Student: The target is an FMN-binding domain-containing protein from the FCB group, possibly just one domain of it: MTLALAVLLLTAQNPAAPPAKLVASIARLFGPGTRVDTLRVDTASVLRVSRADSLLGFAAVGNVLGKDQPITFLVAIDPADRLKDVDILVYREPYGGEVAYEPWRRQFRGKSAGDSLRVGKEIRSISGATISVHAVTRGVRRMLSDLTAWHQSGAIR
The starting binder is a nanobody, numbered sequentially rather than by an antibody scheme: EVQLVESGGGLVQTGGSLRLSCTASGSDFVFLDLGWYRQVPGTQYELVAGIDLLGNTKYEDSVKGRFTISRDNAKNTLYLQMNSLKPEDTGMYYCAGTYGFRGPKSWGQGTQVTVSS

Modelled complex:
């Protein structure tokens, strides 16, 4: 007669766990098997993403005011300071959420701080989402500029 | 916009302990970088302890080993466990949250901590 010992895995809740949408976005953009470290620059937190001691890039969570509510988004850059992607983490209004759609967001890929990153220039607008399009584009431009300057100065590495 | 409300301050003797709480309204708590600040009479505000959205902590040198910051994202609550309190810890303690990169900072109204000799 064989006694089977059932091991019940108790998963402890981690009350400080990072947002699931942030974790998912990092995994999608940088791939599996990455390490994420937090760097502090001024009052900002910058996420350093690496694999096996090789830098894959940096990311930061930003907020901009849309029409009436904040839009929470992620900016990710590669080691050459080019945008990997922009991801919308939280959208809080009934309209304008099309800025989260991949066809619009892909317009940012490969851009650098030297690019204009202006609606009507490099970034096409979305009918019915114009306010959100302008807000996110402005926020991405500012964050890309800051991340680039910090990386070039050695404040993040 | 997030609203922050502190509680748990009070009068305590040297060597005593207090636990400060900061409860947030709204759905954004999990994306905030959070901190406890204090204003000691005759000084400016100083960061006591911070905890970022990944759960990483930092502490002012004078409180290391005595204070512990933590967050409970399910309860939208930030905590500061203050042990081995000293009279120089007396001050108004504020909860603050920052919405990521260059985002606006939100402040609570403060809770008084008074440590008697």
């Amino acid at each position: 007669m064989t006694l089977a010992l059932a091991v019940l895995l108790l998963t402890a809740q981690n009350p400080a766990a990072p947002p699931a949408k942030l974790v998912a976005s990092i995994a999608r953009l940088f791939g599996p098997g990455t390490r994420v470290d937090t760097l502090r620059v001024d009052t900002a937190s910058v996420l350093r993403v690496s694999r096996a001691d090789s830098l894959l890039g940096f990311a930061a969570v930003g907020n901009v005011l849309g029409k009436d509510q904040p839009i929470t988004f992620l900016v990710a850059i590669d080691p050459a300071d080019r945008l990997k992607d922009v991801d919308i983490l939280v959208y809080r209004e009934p309209y304008g959420g099309e800025v989260a759609y991949e066809p619009w967001r892909r317009q940012f890929r490969g851009k650098s701080a030297g690019d204009s990153l202006r609606v009507g220039k490099e970034i096409r607008s979305i009918s019915g989402a114009t306010i959100s399009v302008h807000a996110v584009t402005r926020g991405v431009r500012r964050m890309l500029s800051d991340l680039t300057a910090w990386h070039q100065s050695g404040a993040i590495r | 916009e997030v609203q922050l409300v502190e509680s748990g301050g009070g009068l305590v003797q040297t060597g005593g302990s207090l636990r400060l709480s900061c409860t947030a309204s709204g759905s954004d708590f999990v994306f905030l970088d959070l901190g406890w600040y204090r204003q000691v009479p005759g000084t400016q505000y100083e960061l006591v302890a911070g905890i970022d959205l990944l759960g990483n902590t930092k502490y002012e040198d004078s409180v290391k080993g005595r204070f512990t910051i933590s967050r409970d994202n399910a309860k939208n609550t930030l905590y500061l466990q203050m042990n081995s309190l000293k009279p120089e810890d007396t001050g108004m303690y504020y909860c603050a949250g920052t919405y990521g990169f260059r985002g606006p900072k939100s402040w609570g109204q403060g809770t008084q901590v008074t440590v008697s000799s």
Where do they meet?

Tutor: Across several target strands, with flanking helices and loops. The nanobody's CDR1 lies by target P19 and R92, CDR2 by L22, T38 and L47, and CDR3 by N63 and the helix carrying D146 and W150. Its framework meets the loop around target P15. Every structure and binding effect we discuss is computed, not measured.

Student: Binder F31 rests against target P19, T72, L89 and V90. What does F31A do?

Tutor: It is predicted to destabilize the complex greatly, and no reliable pose emerges. A methyl group probably leaves this largely nonpolar patch uncovered.

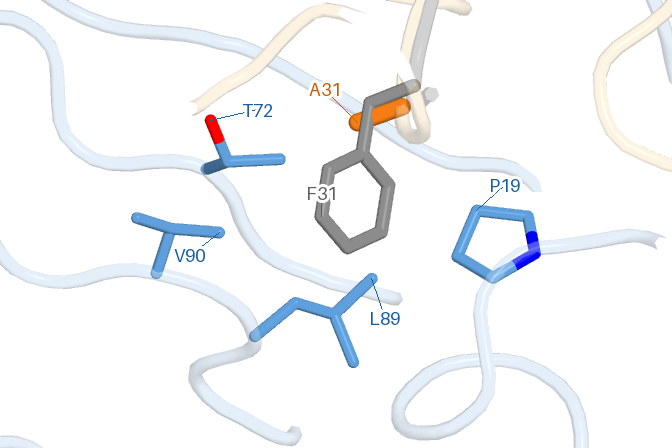
F31A beside target P19, T72, L89 and V90, with the old side chain gray, the new one orange and target residues blue. Only one of the repeated predictions is pictured each time, with dashes for its possible hydrogen bonds; some don't hold up in repeat predictions, and the text doesn't count them.

Student: What about D28K with F101Y? Binder D28 forms a salt bridge with target R92. F101 nestles among target A44, A60, M143, D146, L147 and W150, with a backbone hydrogen bond to V61.

Tutor: This mutant is predicted to be strongly deleterious, and its placement is uncertain. Lysine may repel R92, or tyrosine's hydroxyl may fit poorly in a mostly hydrophobic pocket.

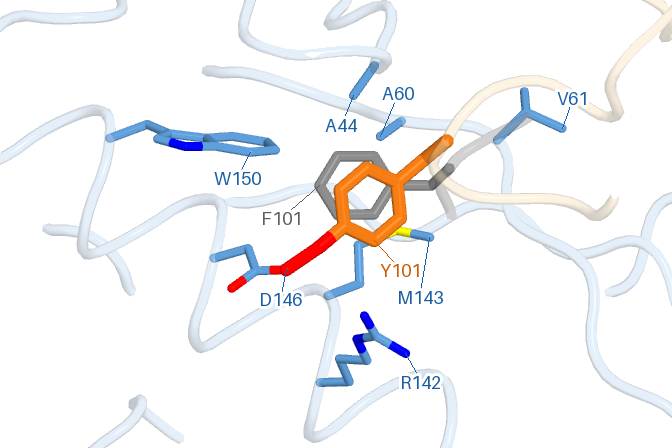
F101Y with target A44, A60, V61, M143, D146 and W150.

Student: Binder V30 touches target P19, N56 hydrogen-bonds to T38, and Y99 lies against N63 with a backbone hydrogen bond. How do V30I, N56R and Y99A fare?

Tutor: Together they are predicted to be neutral, so the starting design remains the current lead. I30 still touches P19, while R56 bonds to the target's V36 backbone and pairs with D37. A99 only grazes N63, so gains and losses may cancel.

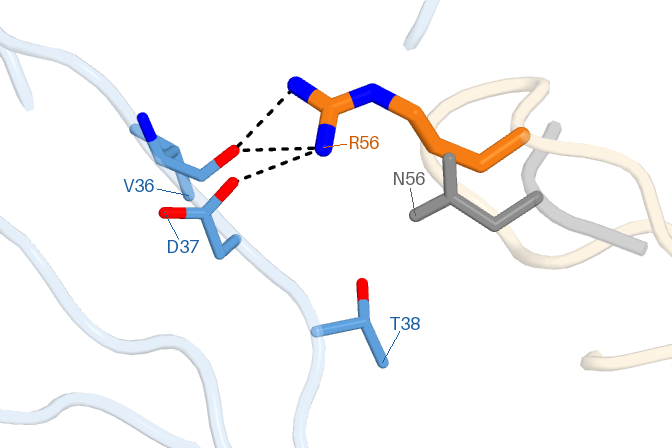
N56R with target V36, D37 and T38.

Student: And L53W with R102N? Binder L53 contacts target L22 and V61, and R102 makes a salt bridge with D146.

Tutor: The pair is predicted to destabilize the complex severely, leaving no trustworthy pose. Tryptophan may be too bulky here and asparagine cannot keep the salt bridge, but their effects can't be separated.

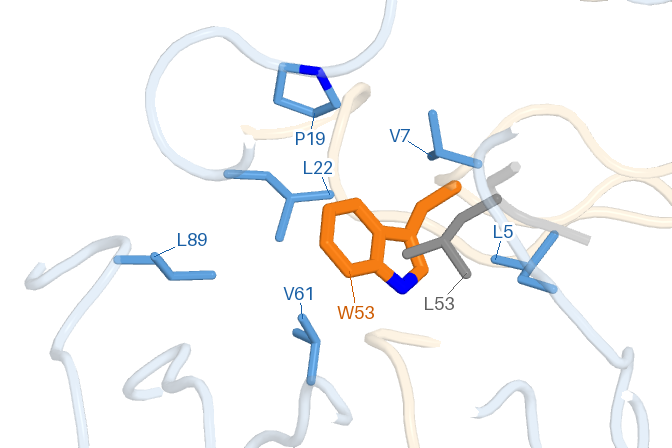
L53W with target P19, L22, V61 and L89.

Student: Binder G100 only brushes target V61 and N63. What happens with G100S?

Tutor: It is predicted to be beneficial and becomes the current lead. S100 makes a backbone-to-backbone hydrogen bond with target S45 and also bonds to the V61 backbone. In this setting, those bonds probably outweigh the one lost between binder N73 and the target's P15 backbone.

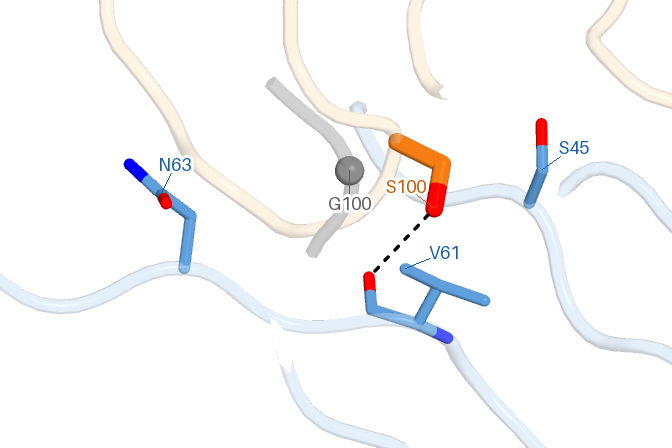
G100S with target S45, V61 and N63.

Student: In that lead, binder L53 leans on target L22, and K58 sits near the like-charged R40. What of L53Q with K58S?

Tutor: They are predicted to be highly deleterious. Q53 contacts V61 instead of L22, S58 hardly reaches R40, and binder S100 loses its bonds to S45 and V61. Despite some new packing nearby, a polar residue at a hydrophobic spot may cost more than easing the repulsion gains.

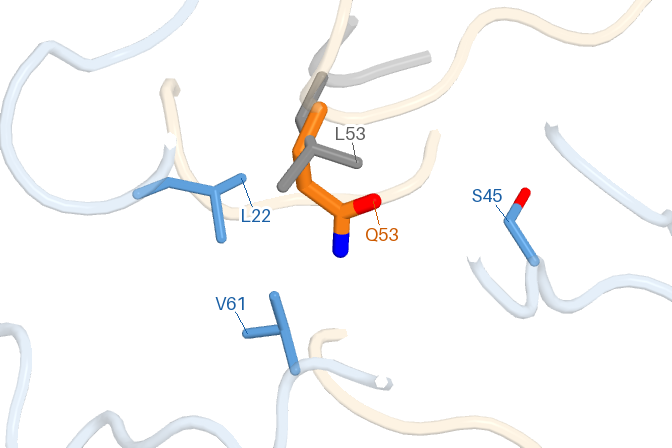
L53Q with target L22, S45 and V61.

Student: Take V30N, Y99E and R102T. The old residues meet target P19, N63 and D146, respectively.

Tutor: This combination is predicted to destabilize the complex sharply, with no dependable pose. It makes a nonpolar contact polar, replaces a ring with a charge and removes a salt bridge. Any of these could be responsible.

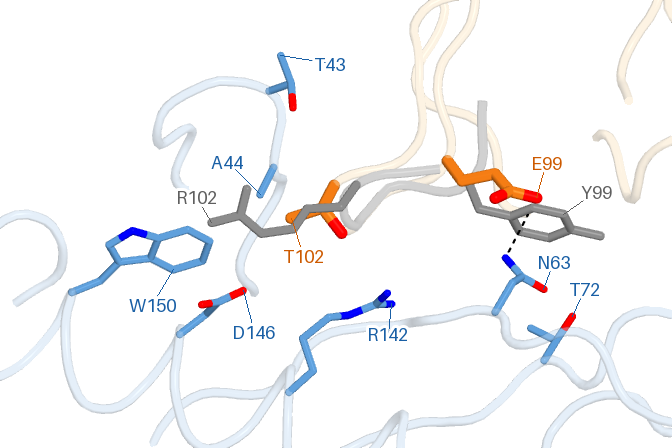
R102T and Y99E with target A44, N63, D146 and W150.

Student: How about S27P, F31L and S100N? Binder S27 skims target R92, F31 covers the patch around L89, and S100 bonds to S45 and V61.

Tutor: The mutant is predicted to be very deleterious, and its binding mode is unresolved. Proline could distort CDR1, leucine could underfill the patch, or asparagine could crowd CDR3.

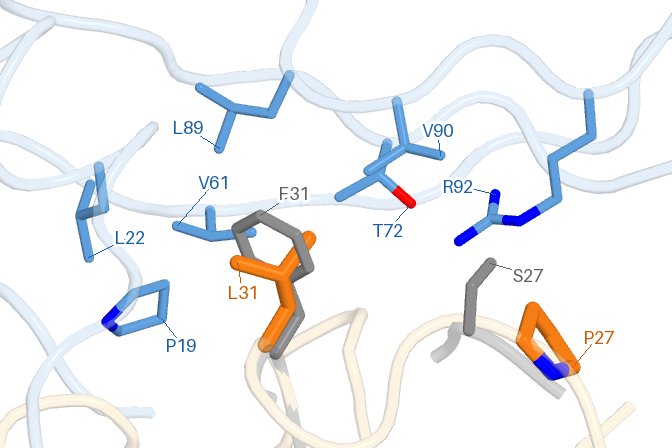
F31L and S27P with target P19, T72, L89, V90 and R92.

Student: Binder L54 lies against target P18 and L47. What does L54V do?

Tutor: It is predicted to destabilize the complex. V54 keeps P18 but loses L47, probably because it is too short. Extra packing by binder F101 on target L147 and R102 on W150 apparently doesn't compensate.

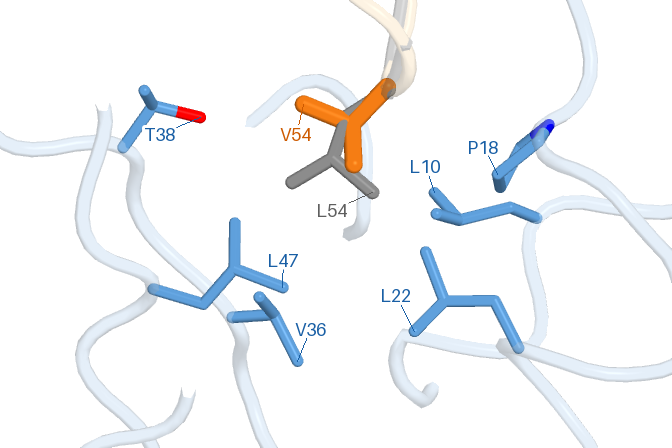
L54V with target P18, L22, V36, T38 and L47.

Student: And D28Q with F31I, changing the binder's partner for target R92 and its ring on the L89 patch?

Tutor: These are predicted to be strongly deleterious, with no convincing placement. Glutamine lacks the charge to pair with R92, and isoleucine branches near the backbone, so it may cover the patch poorly.

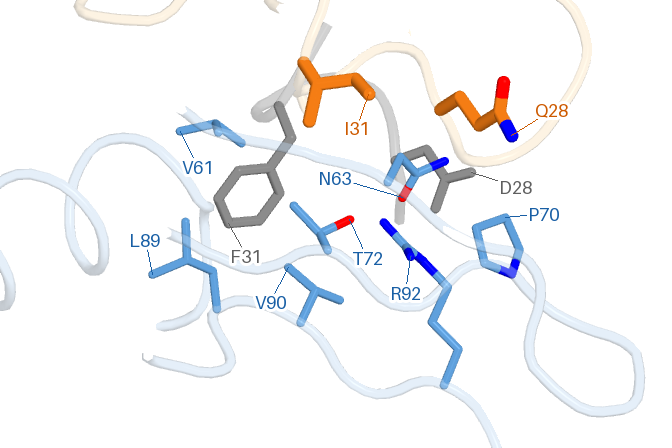
F31I and D28Q with target T72, L89, V90 and R92.

Student: Suppose D28Q comes with F31N and L54I, where the old residues meet target R92, the L89 patch, and P18 and L47.

Tutor: The trio is predicted to destabilize the complex greatly, and the pose is again uncertain. The lost charge or the polar residue at 31 could suffice, so we learn little about isoleucine at 54.

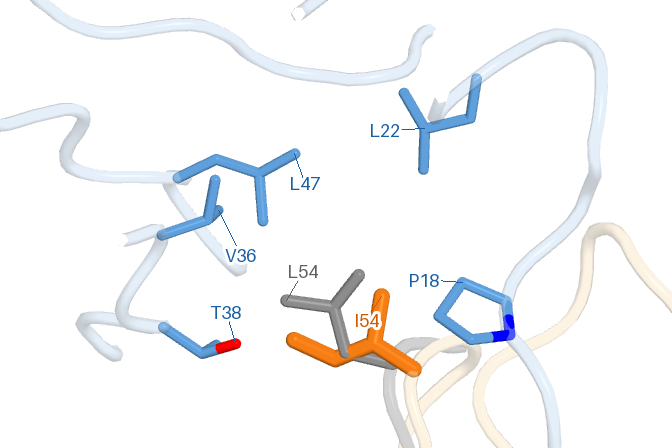
L54I laid onto the earlier design's pose, with target P18, L22, V36, T38 and L47.

Student: Binder D52 hydrogen-bonds to target T38 and, in the current lead, forms a salt bridge with R40. L54 touches P18 and L47, and Y99 touches N63. What about D52W, L54M and Y99F?

Tutor: They are predicted to stabilize the complex greatly, and this mutant becomes the current lead. W52 lies against T38 and R40, M54 keeps P18 and L47, and F99 packs against N63 and P70, with a backbone bond to N63. Binder R102 gains packing with D146 and W150, and K58 no longer sits near R40, though S100 loses its hydrogen bonds. Broader packing probably outweighs the lost polar contacts, but no single mutation can take the credit.

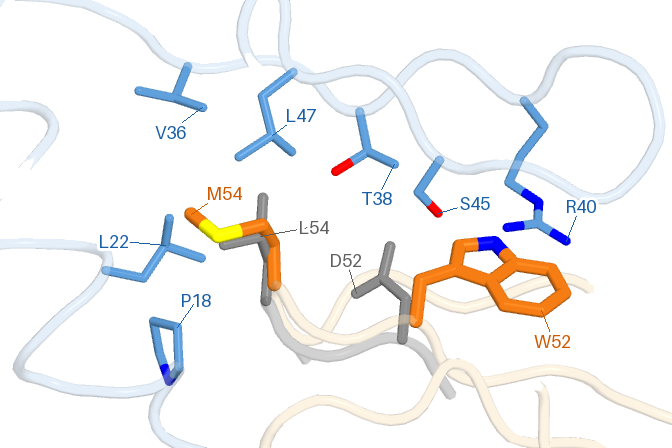
L54M and D52W with target P18, L22, V36, T38, R40 and L47.

Student: Binder K58 now has no lasting target contact, and S100 scarcely meets N63. What do K58N and S100G do?

Tutor: The pair is predicted to be beneficial and is carried forward as the current lead. N58 grazes target R40, G100 brushes V61 and N63, and binder F101 regains its backbone bond to V61. With serine's bonds already gone, glycine may let the loop settle, though removing a positive charge near R40 could also help.

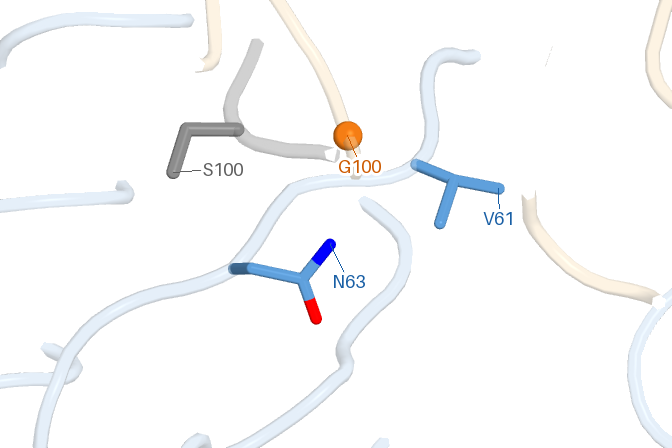
S100G with target V61 and N63.

Student: Binder F31 still covers target P19, T72, L89 and V90. What about F31D?

Tutor: It is predicted to be severely deleterious, with no reliable pose. A short, charged side chain would probably shed water here without finding a good partner.

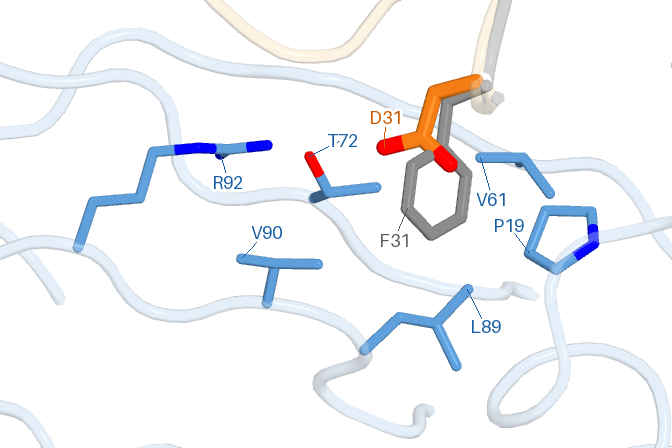
F31D laid onto the earlier design's pose, with target P19, T72, L89, V90 and R92.

Student: And F31M with N56Q and F99N? Besides F31 on its patch, binder N56 bonds to and touches target T38, and F99 meets N63 and P70.

Tutor: Overall they are predicted to be neutral, so the current lead stays. M31 contacts target P19, V61 and L89, suggesting that a long, flexible nonpolar chain can stand in for the ring. Q56 touches T38 and bonds to its backbone. N99 loses the packing but keeps the backbone bond to N63.

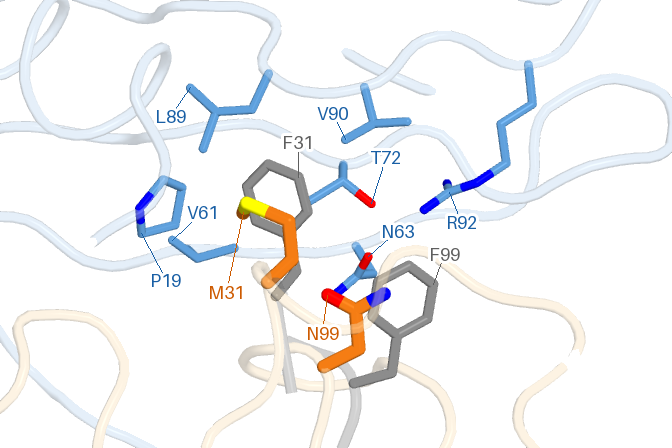
F31M and F99N with target P19, V61, N63, T72, L89 and V90.

Student: What does F31H do on that same patch around target L89?

Tutor: It is predicted to destabilize the complex drastically, and the binder cannot be placed with confidence. A ring alone seems insufficient, as histidine is smaller and more polar than phenylalanine.

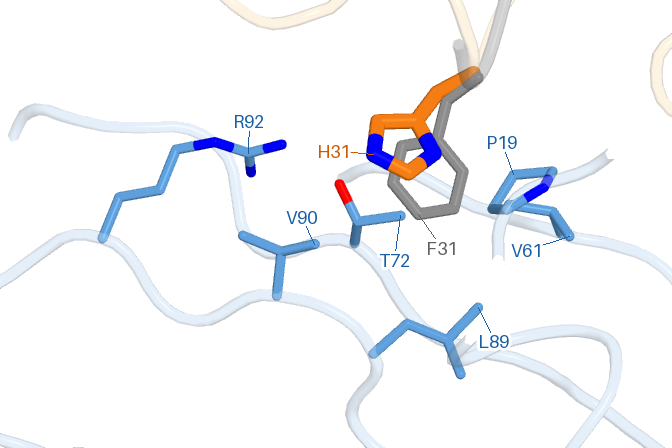
F31H laid onto the earlier design's pose, with target P19, T72, L89 and V90.

Student: Binder V30 touches target P19, while F99 bonds to N63 and contacts P70. How do V30W and F99I fare?

Tutor: Together they are predicted to be deleterious. W30 still touches only P19, and I99 contacts N63 but loses P70 and the backbone bond. That loss or tryptophan's bulk may be responsible, although the earlier neutral mutant with A99 also lacked the bond.

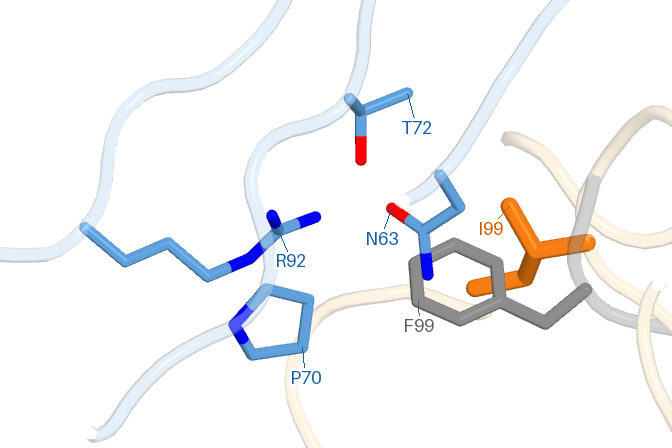
F99I with target N63, P70, T72 and R92.

Student: Which design comes out best overall?

Tutor: The current lead, with D52W, L54M, K58N and Y99F, and glycine restored at 100. It has a confidently modelled interface and is predicted to be far more stable in complex than the starting design: EVQLVESGGGLVQTGGSLRLSCTASGSDFVFLDLGWYRQVPGTQYELVAGIWLMGNTNYEDSVKGRFTISRDNAKNTLYLQMNSLKPEDTGMYYCAGTFGFRGPKSWGQGTQVTVSS

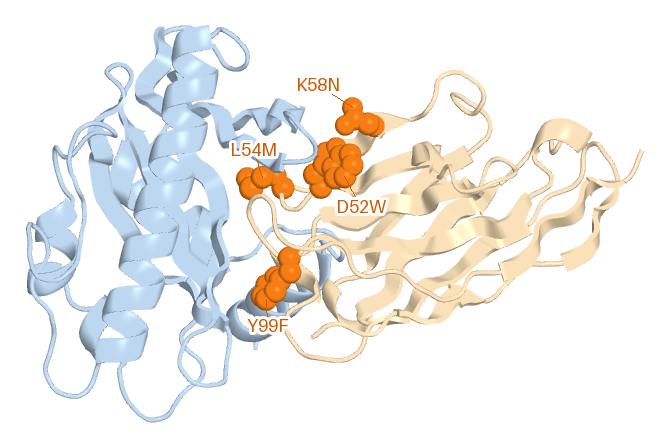
The final complex, with the target pale blue, the binder pale orange and side chains that differ from the start as orange spheres.

Student: So what does this target want from a binder?

Tutor: The predictions favor broad hydrophobic packing with salt bridges alongside. The clearest need is a large nonpolar side chain at binder 31, over target P19, L89 and V90. Phenylalanine suits it, and methionine appears tolerable. Position 54 favors a chain long enough to reach target L47, such as leucine or methionine.

The best design also has W52 over target T38 and R40, L53 against L22 and V61, and F101 in the pocket by M143 and W150. Binder D28 pairs with target R92, D33 with R40, and R102 with D42 and D146. These look worth keeping, though D33 is never varied and the others change only in combinations. Positions 56 and 99 seem more forgiving, and the choice of glycine or serine at 100 appears to depend on the neighbors.

The predictions argue against small, polar or charged residues at 31 and a shorter chain at 54. More tentatively, they disfavor polar or bulky replacements at 53, tyrosine at 101, and losing the charge at 28 or 102.